# Side-chain changes in a minibinder against an HD superfamily phosphohydrolase

The chemical problem at this site is to cover a largely nonpolar helical surface while also satisfying nearby charges and the exposed backbone of a loop. The target is a metal-dependent HD superfamily phosphohydrolase from Alphaproteobacteria, possibly one domain of it, and the binder is a 73-residue miniprotein. All structures and binding outcomes here are computed, and none is measured.

Target sequence: MGFSYDRYSRMIANPVQNYWALIAGRHDADAFSVIDAAYREPQRRYHDWDHIVDLLTKLDALKALSVRPDLIAAAIFWHDAVYVTRDADGLLRPDAENVRASATLFERHSKFDATDAQAIHDLIMATANHLNARAPTEHYPGFSRDLDLFLDLDLSSLGASWSEFEQNLGRLRFEYAWVPEPLFCLGRLQMIDTFAAHGDALYRRNESRKLWSARAQQNLARAQEQLRRQVAQLASSA

Starting binder: GETLMEVATKFLLTDFKYVEAKKRGEVSPELLKAYNDAVQKLKDNGIGELEEMAKVPPVSELFRYVQKAEAAQ

A model of the two together, with the target as the first chain:
Amino acid sequence: MGFSYDRYSRMIANPVQNYWALIAGRHDADAFSVIDAAYREPQRRYHDWDHIVDLLTKLDALKALSVRPDLIAAAIFWHDAVYVTRDADGLLRPDAENVRASATLFERHSKFDATDAQAIHDLIMATANHLNARAPTEHYPGFSRDLDLFLDLDLSSLGASWSEFEQNLGRLRFEYAWVPEPLFCLGRLQMIDTFAAHGDALYRRNESRKLWSARAQQNLARAQEQLRRQVAQLASSA
Amino acid sequence: GETLMEVATKFLLTDFKYVEAKKRGEVSPELLKAYNDAVQKLKDNGIGELEEMAKVPPVSELFRYVQKAEAAQ
Repeated sequence: MGFSYDRYSRMIANPVQNYWALIAGRHDADAFSVIDAAYREPQRRYHDWDHIVDLLTKLDALKALSVRPDLIAAAIFWHDAVYVTRDADGLLRPDAENVRASATLFERHSKFDATDAQAIHDLIMATANHLNARAPTEHYPGFSRDLDLFLDLDLSSLGASWSEFEQNLGRLRFEYAWVPEPLFCLGRLQMIDTFAAHGDALYRRNESRKLWSARAQQNLARAQEQLRRQVAQLASSA
Repeated sequence: GETLMEVATKFLLTDFKYVEAKKRGEVSPELLKAYNDAVQKLKDNGIGELEEMAKVPPVSELFRYVQKAEAAQ
């Protein structure tokens, strides 16, 4: 039986193959199978391989803006490897717990040297707080720029076409299907209001703002309008 | 009886109506009473004691708090 990545490389887009090849030697033999199993979990709709492929594709297009694209790619592969909306007790699982568990899972499979492993850990942890996270340590010259780029990549889908933005909301609704509709809509509206309030500051790098900010602001405003109408209907029915 | 989750959900929806009306300067006496009643019902069910949480708790934090409160019953 060969490595599972050989079978999946025939099914997986070129950026996955290319970027995993850069970092495979700094992971144990199980790492890719763990990642692949995670992003194929049947309950995932947004947090699946499509999300990871999208980020790697954009990283590849923007790699001249990065100092260590190999470390950013590692963070991309691992940052949502653990994603659970409802914990074992049936309670809503906070995003930060998923992010921390993903960083821990990376550490378990990593053979990166200590400095690079810590840099990847800190990139993953930053995704618990896209709007406010800062580099806790400048692990190498330009680490803060790489962190900024990575967080921008992770929010880049906000700047997609409206059709894709709307489909992503539905994918997230599916992953949170167990949450009552009023609570999902109110929580989503609150998050969208927070992103919208940041305006151009939603993205950290000037290049990211040029690519995504105008469409992201349009999408967020349209989503606010739709969600406000939906919440108003739910409130009048109550 | 209403569940704790139903009480919290009605509060959040009433709060939404109140805040939107307040922005427009259109809070009627009826809406103000409904808002005050929803706040009191939240307190009567022990939910209004979330002050150890953030001053303006996210919906997800209230939801998780209520889940814990229901599980403890």

The binder's first helix lies against target Pro182, Leu186 and the stretch from Arg228 to Ala235. Its fourth helix reaches Trp178, Val179, Leu183 and the loop from Asp87 to Pro94. Below, residues numbered up to 73 belong to the binder, and all higher numbers to the target. Each mutant is made from, and compared with, the best design so far.

## 1. Glu20Lys

Consider Glu20Lys: the binder's predicted affinity is lowered. Glu20 forms a salt bridge with target Arg228, whereas lysine finds no stable partner. Replacing an attractive charge pair with like charges probably explains the loss.

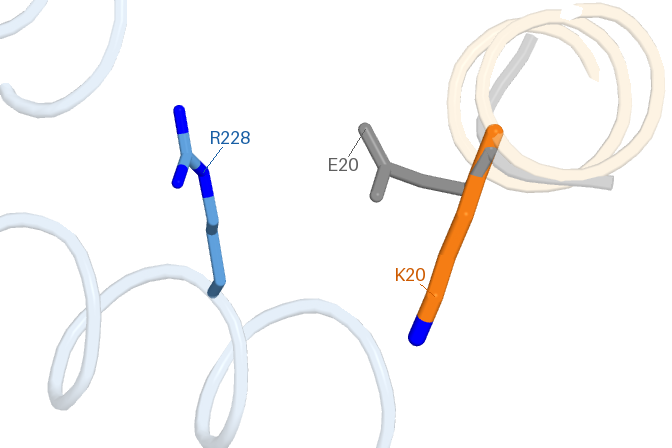
Glu20Lys near target Arg228, with the old side chain gray, the new one orange and target residues blue. Dashes in these pictures mark polar contacts in a single prediction; the description keeps to bonds found in a majority of the models.

## 2. Leu13Tyr + Lys17Glu

Once Leu13Tyr + Lys17Glu is considered, binding is expected to decrease. Tyr13 keeps the leucine's contacts with target Pro182, Leu186, Leu234 and Ala235 and adds Val231, but Glu17 gives up the lysine's contact with Ala235. Binder Glu20 also approaches the like-charged Asp193. Either change could be responsible.

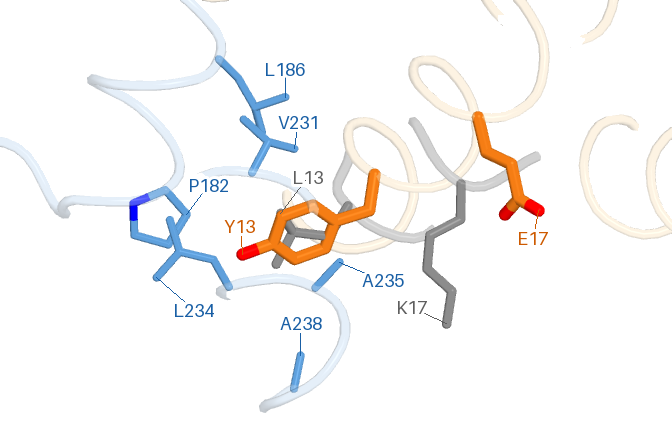
Leu13Tyr + Lys17Glu with target Pro182, Leu186, Val231, Leu234, Ala235 and Ala238.

## 3. Leu12His + Phe63Met

When Leu12His + Phe63Met is introduced, the modelled complex is much weaker. Met63 retains target Trp178, Val179 and Leu183 but loses Leu92, suggesting that a flexible chain fills this space less well than a ring. His12 also sets a polar group against Leu186, which leucine only grazes, so the cause is uncertain.

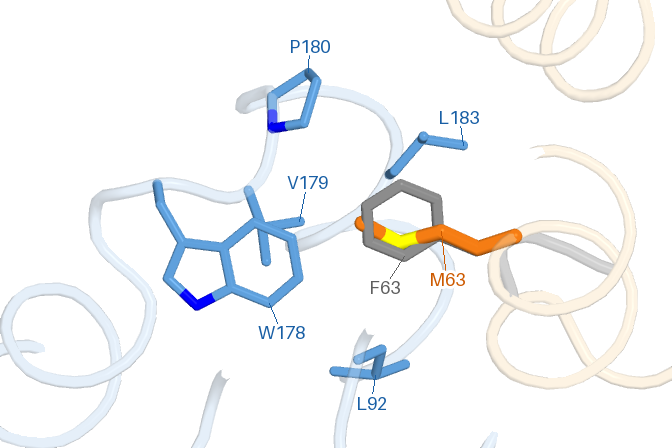
Phe63Met with target Leu92, Trp178, Val179, Pro180 and Leu183.

## 4. Glu20Met + Lys68Gln

With Glu20Met + Lys68Gln, predicted affinity falls. Methionine cannot form the salt bridge to target Arg228, and the shorter Gln68 only brushes Leu91, against which lysine rests. The lost charge pair echoes mutant 1, although both changes may contribute.

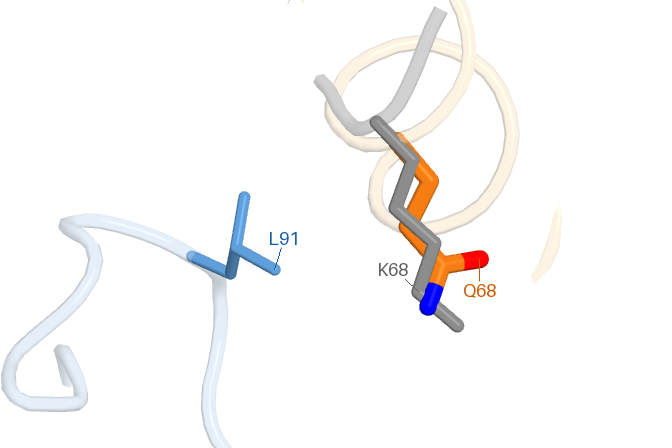
Lys68Gln beside target Leu91.

## 5. Phe16Leu

Phe16Leu is expected to decrease binding. The phenyl ring spans target Leu186, Arg228, Val231 and Ala232, while leucine keeps only Val231 and picks up Leu189. Binder Leu13 and Lys17 lose contacts too, so the large ring may help seat the whole helix.

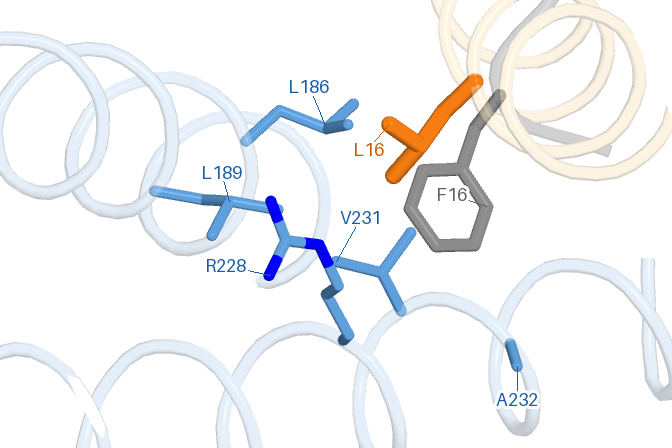
Phe16Leu with target Leu186, Leu189, Arg228, Val231 and Ala232.

## 6. Met5Leu + Gln67Asp

Introducing Met5Leu + Gln67Asp gives a much weaker predicted complex. Leu5 meets target Leu183 as methionine does. Asp67 still touches Leu91 but loses the glutamine's hydrogen bonds to the backbone of Gly90 and Leu92, and binder Arg64 loses its own bond to Leu92. Aspartate, shorter and lacking a side-chain donor, is the likelier cause.

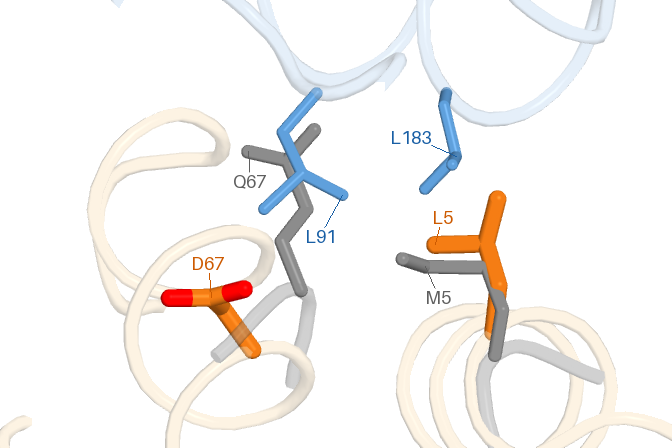
Met5Leu + Gln67Asp with target Leu91 and Leu183, the old binder overlaid on the new pose.

## 7. Ser60Tyr

Consider Ser60Tyr: predicted affinity is essentially unchanged. Serine scarcely reaches target Leu92, whereas tyrosine lies against Leu92 and Gly187 and hydrogen-bonds to the Phe184 backbone. These added contacts do not explain the level outcome, and the change is not kept.

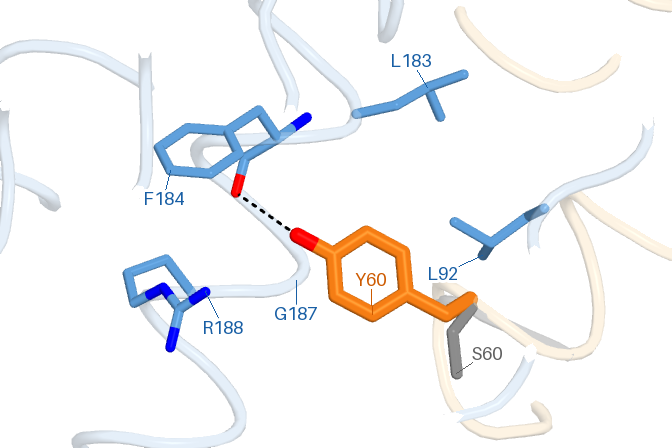
Ser60Tyr with target Leu92, Leu183, Phe184, Gly187 and Arg188.

## 8. Leu13Gln + Gln67Phe

For Leu13Gln + Gln67Phe, binding is expected to decrease sharply. The mutant has no reliable modelled placement, so its contacts cannot be read. Chemically, Gln13 brings a polar amide to a nonpolar patch, and Phe67 cannot hydrogen-bond to the target loop. Either could be damaging.

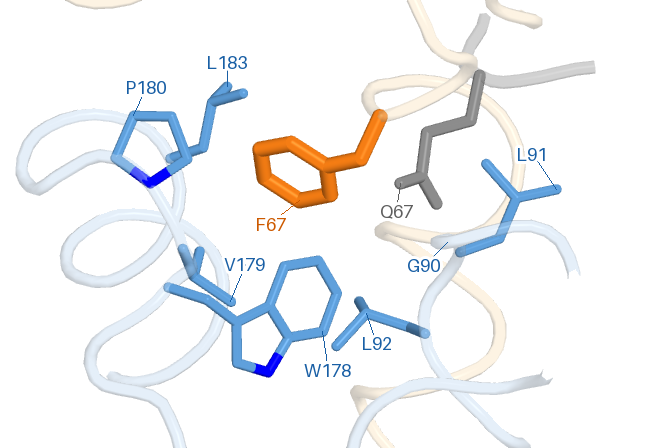
Gln67Phe with target Gly90, Leu91, Leu92, Trp178, Val179, Pro180 and Leu183.

## 9. Leu12Lys + Phe63Leu

When Leu12Lys + Phe63Leu is introduced, the computed complex is far weaker. Leu63 holds target Val179 and Leu183 but loses Leu92 and Trp178, while Lys12 brings a charged side chain against Leu183. As in mutant 3, loss of the ring is confounded with a polar residue at position 12.

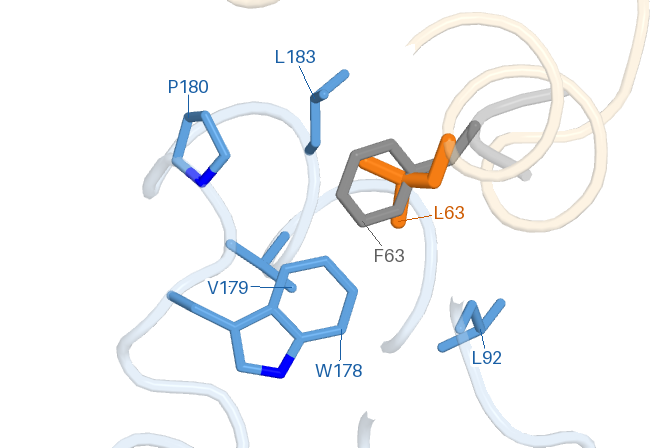
Phe63Leu with target Leu92, Trp178, Val179, Pro180 and Leu183.

## 10. Pro58Lys

With Pro58Lys, predicted affinity is raised, and this mutant becomes the best design so far. Both residues, in the loop before the fourth helix, only skim target Gln190. Binder Phe63 gains Pro180, while Met5, Leu13 and Phe16 each give up some contact. The contacts offer no clear explanation, though removing proline may let the loop settle differently.

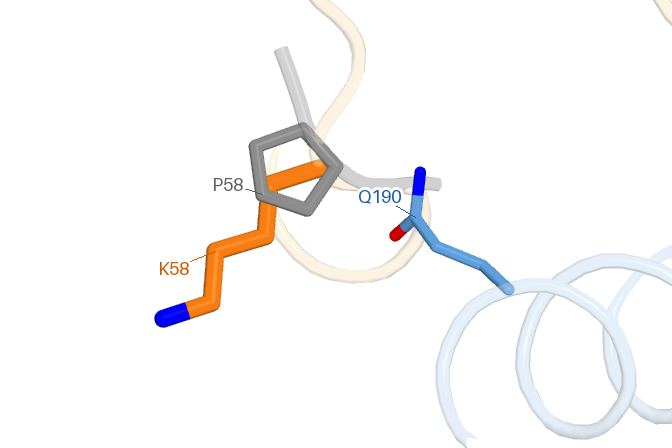
Pro58Lys near target Gln190.

## 11. Arg24Ala

Once Arg24Ala is made in the Lys58 design, binding is expected to stay level. Neither side chain at this first-helix position makes lasting contact with the target, which fits the result. Arg24 is retained.

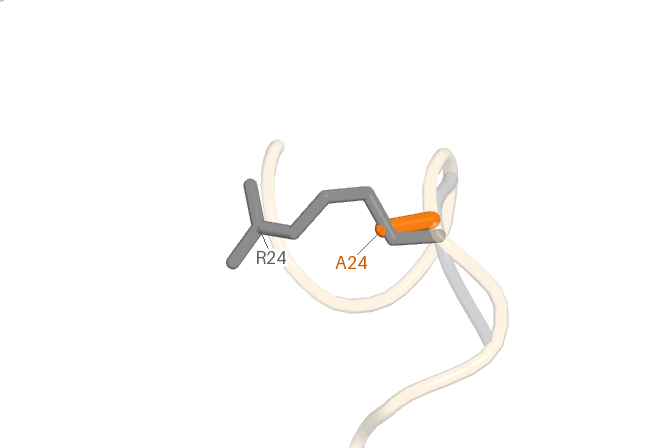
Arg24Ala, with no target residue close enough to be drawn.

## 12. Phe16Leu with Lys58 present

When Phe16Leu is introduced into this background, the predicted complex is much weaker. Leucine keeps target Leu186, Leu189 and Val231 but loses Arg228. As in mutant 5, binder Leu13 leaves Leu234 and Lys17 leaves Ala235, again suggesting that the ring supports its neighbors.

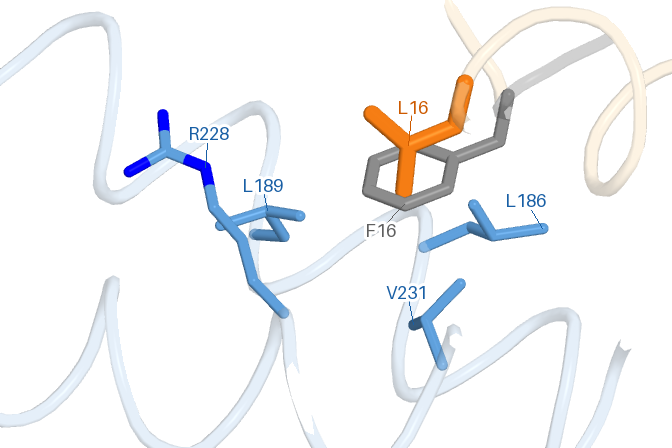
Phe16Leu with target Leu186, Leu189, Arg228 and Val231.

## 13. Phe16Tyr + Gln67Trp

Consider Phe16Tyr + Gln67Trp: predicted affinity is greatly lowered. Tyr16 loses target Arg228 and Val231, perhaps because its hydroxyl is hard to accommodate. Trp67 touches Leu91 but makes none of the glutamine's backbone hydrogen bonds. Both helices are affected, and their shares cannot be separated.

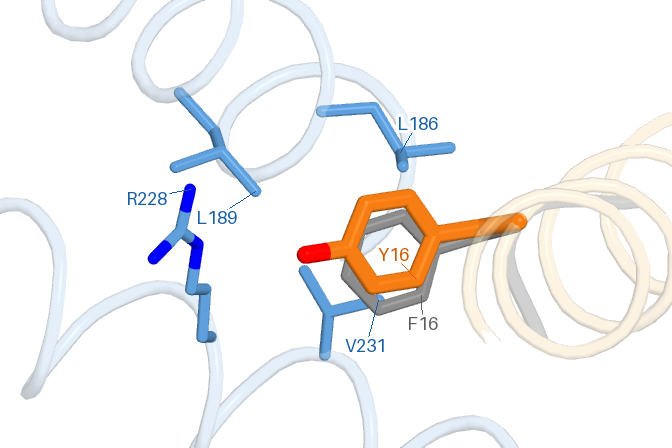
Phe16Tyr with target Leu186, Leu189, Arg228 and Val231.

## 14. Phe16Tyr + Ser60Ile

Phe16Tyr + Ser60Ile is expected to decrease binding markedly. Ile60 adds nonpolar contact with target Leu92 and Pro94, but Tyr16 loses Arg228, and the salt bridge from binder Glu20 to that arginine disappears. Since position 60 tolerates tyrosine, suspicion falls on Tyr16, although the branched isoleucine is not tested alone.

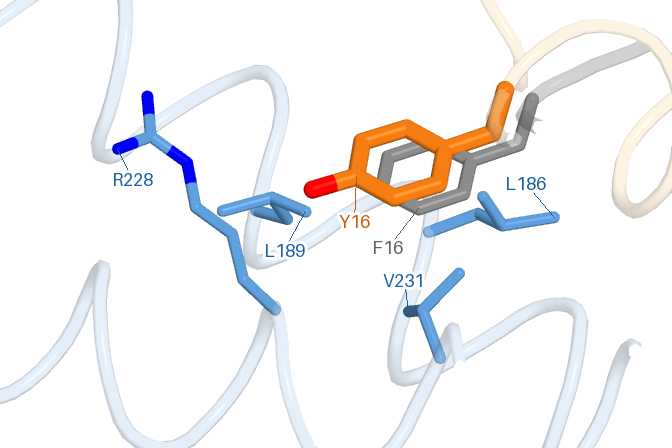
Phe16Tyr beside target Leu186, Leu189, Arg228 and Val231.

## 15. Gln67Tyr

When Gln67Tyr is introduced, the modelled complex is far weaker. Tyrosine contacts target Leu91 and hydrogen-bonds to Asp89, but the bonds to the Gly90 and Leu92 backbone are gone. This single change suggests that the reach and geometry of the glutamine amide matter more than added bulk, consistent with mutants 6, 8 and 13.

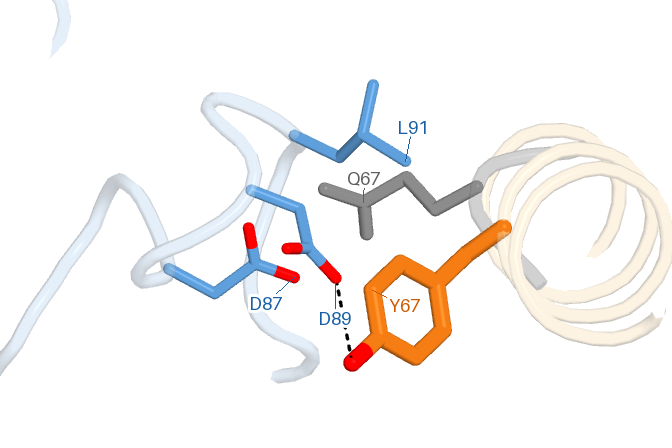
Gln67Tyr with target Asp87, Asp89 and Leu91, the old binder overlaid on the new pose.

## 16. Lys17Leu + Pro57Tyr

With Lys17Leu + Pro57Tyr, predicted affinity rises, and both changes are carried forward. Leu17 covers target Ala232 as well as the Ala235 that lysine touches, a plausible nonpolar match for these methyl groups. Binder Lys10 gains Ala238, and Leu13 regains Leu186. Tyr57 loses the proline's backbone hydrogen bond to Gln190 and only grazes that residue. The contacts point toward Leu17, but neither change is isolated.

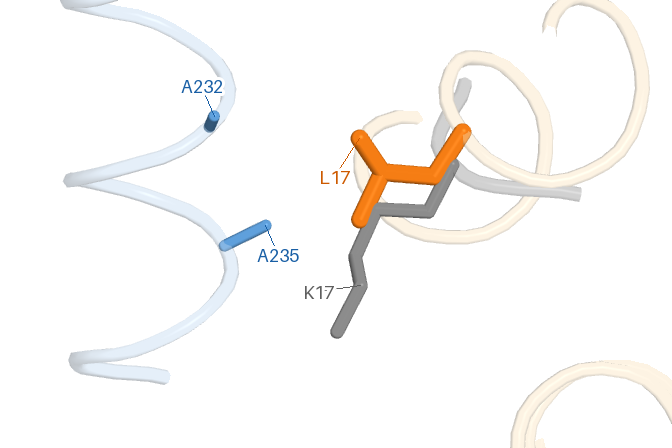
Lys17Leu with target Ala232 and Ala235.

## 17. Tyr57Phe

Once Tyr57Phe is considered, binding is expected to stay level. Either ring makes only marginal contact with target Gln190, so the hydroxyl appears dispensable. Tyr57 is retained.

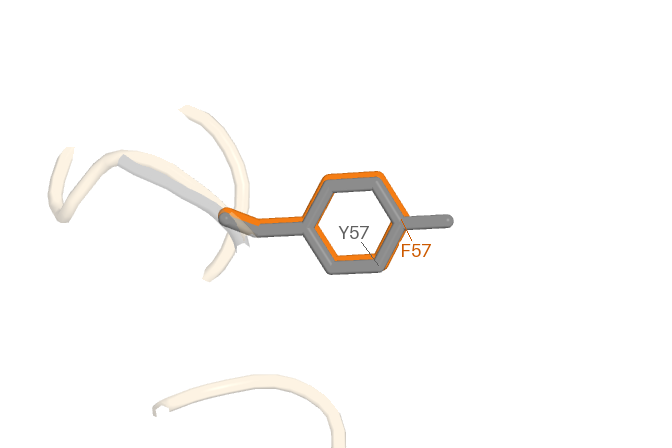
Tyr57Phe, with no target residue near enough to be drawn.

## The resulting design

The best design overall is mutant 16, which carries Lys17Leu + Pro57Tyr + Pro58Lys. It is predicted to bind far better than the starting binder, and its interface is modelled with confidence.

Final binder: GETLMEVATKFLLTDFLYVEAKKRGEVSPELLKAYNDAVQKLKDNGIGELEEMAKVYKVSELFRYVQKAEAAQ

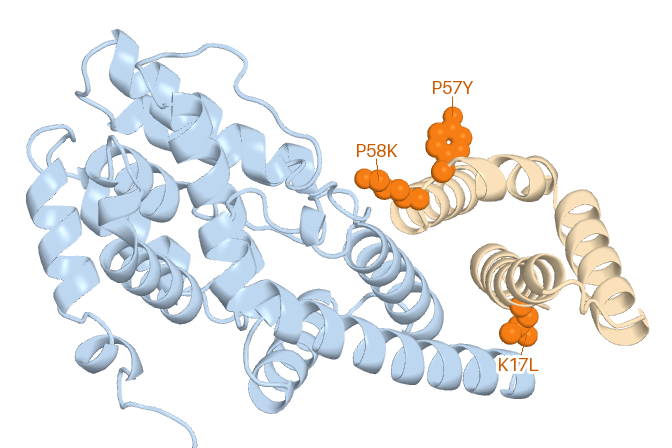
The whole final complex, with the target pale blue, the binder pale orange and side chains that differ from the start as orange spheres.

## What the predictions favor

On the binder's first helix, the predictions favor a nonpolar face ending in an acid. Phe16 covers target Leu186, Leu189, Arg228 and Val231, and Glu20 pairs with Arg228. Leu13 and Leu17 suit the patch around Ala235, although their support comes from paired changes.

On the fourth helix, they favor Gln67 for hydrogen bonding to the backbone of target Gly90 and Leu92 and, less certainly, Phe63 between Leu92 and the Trp178 to Leu183 stretch. Binder Val59, Arg64 and Lys68 also contact the target, but their individual importance is untested. In the preceding loop, lysine is preferred to proline at position 58, and tyrosine and phenylalanine serve equally at 57.

The predictions argue against leucine or, probably, tyrosine at binder position 16, a positive charge at 20, and an aromatic or short acidic residue at 67. Polar residues at 12 and 13 are suspect, though never tested alone. Extra contact, as from tyrosine at 60, does not by itself improve predicted binding.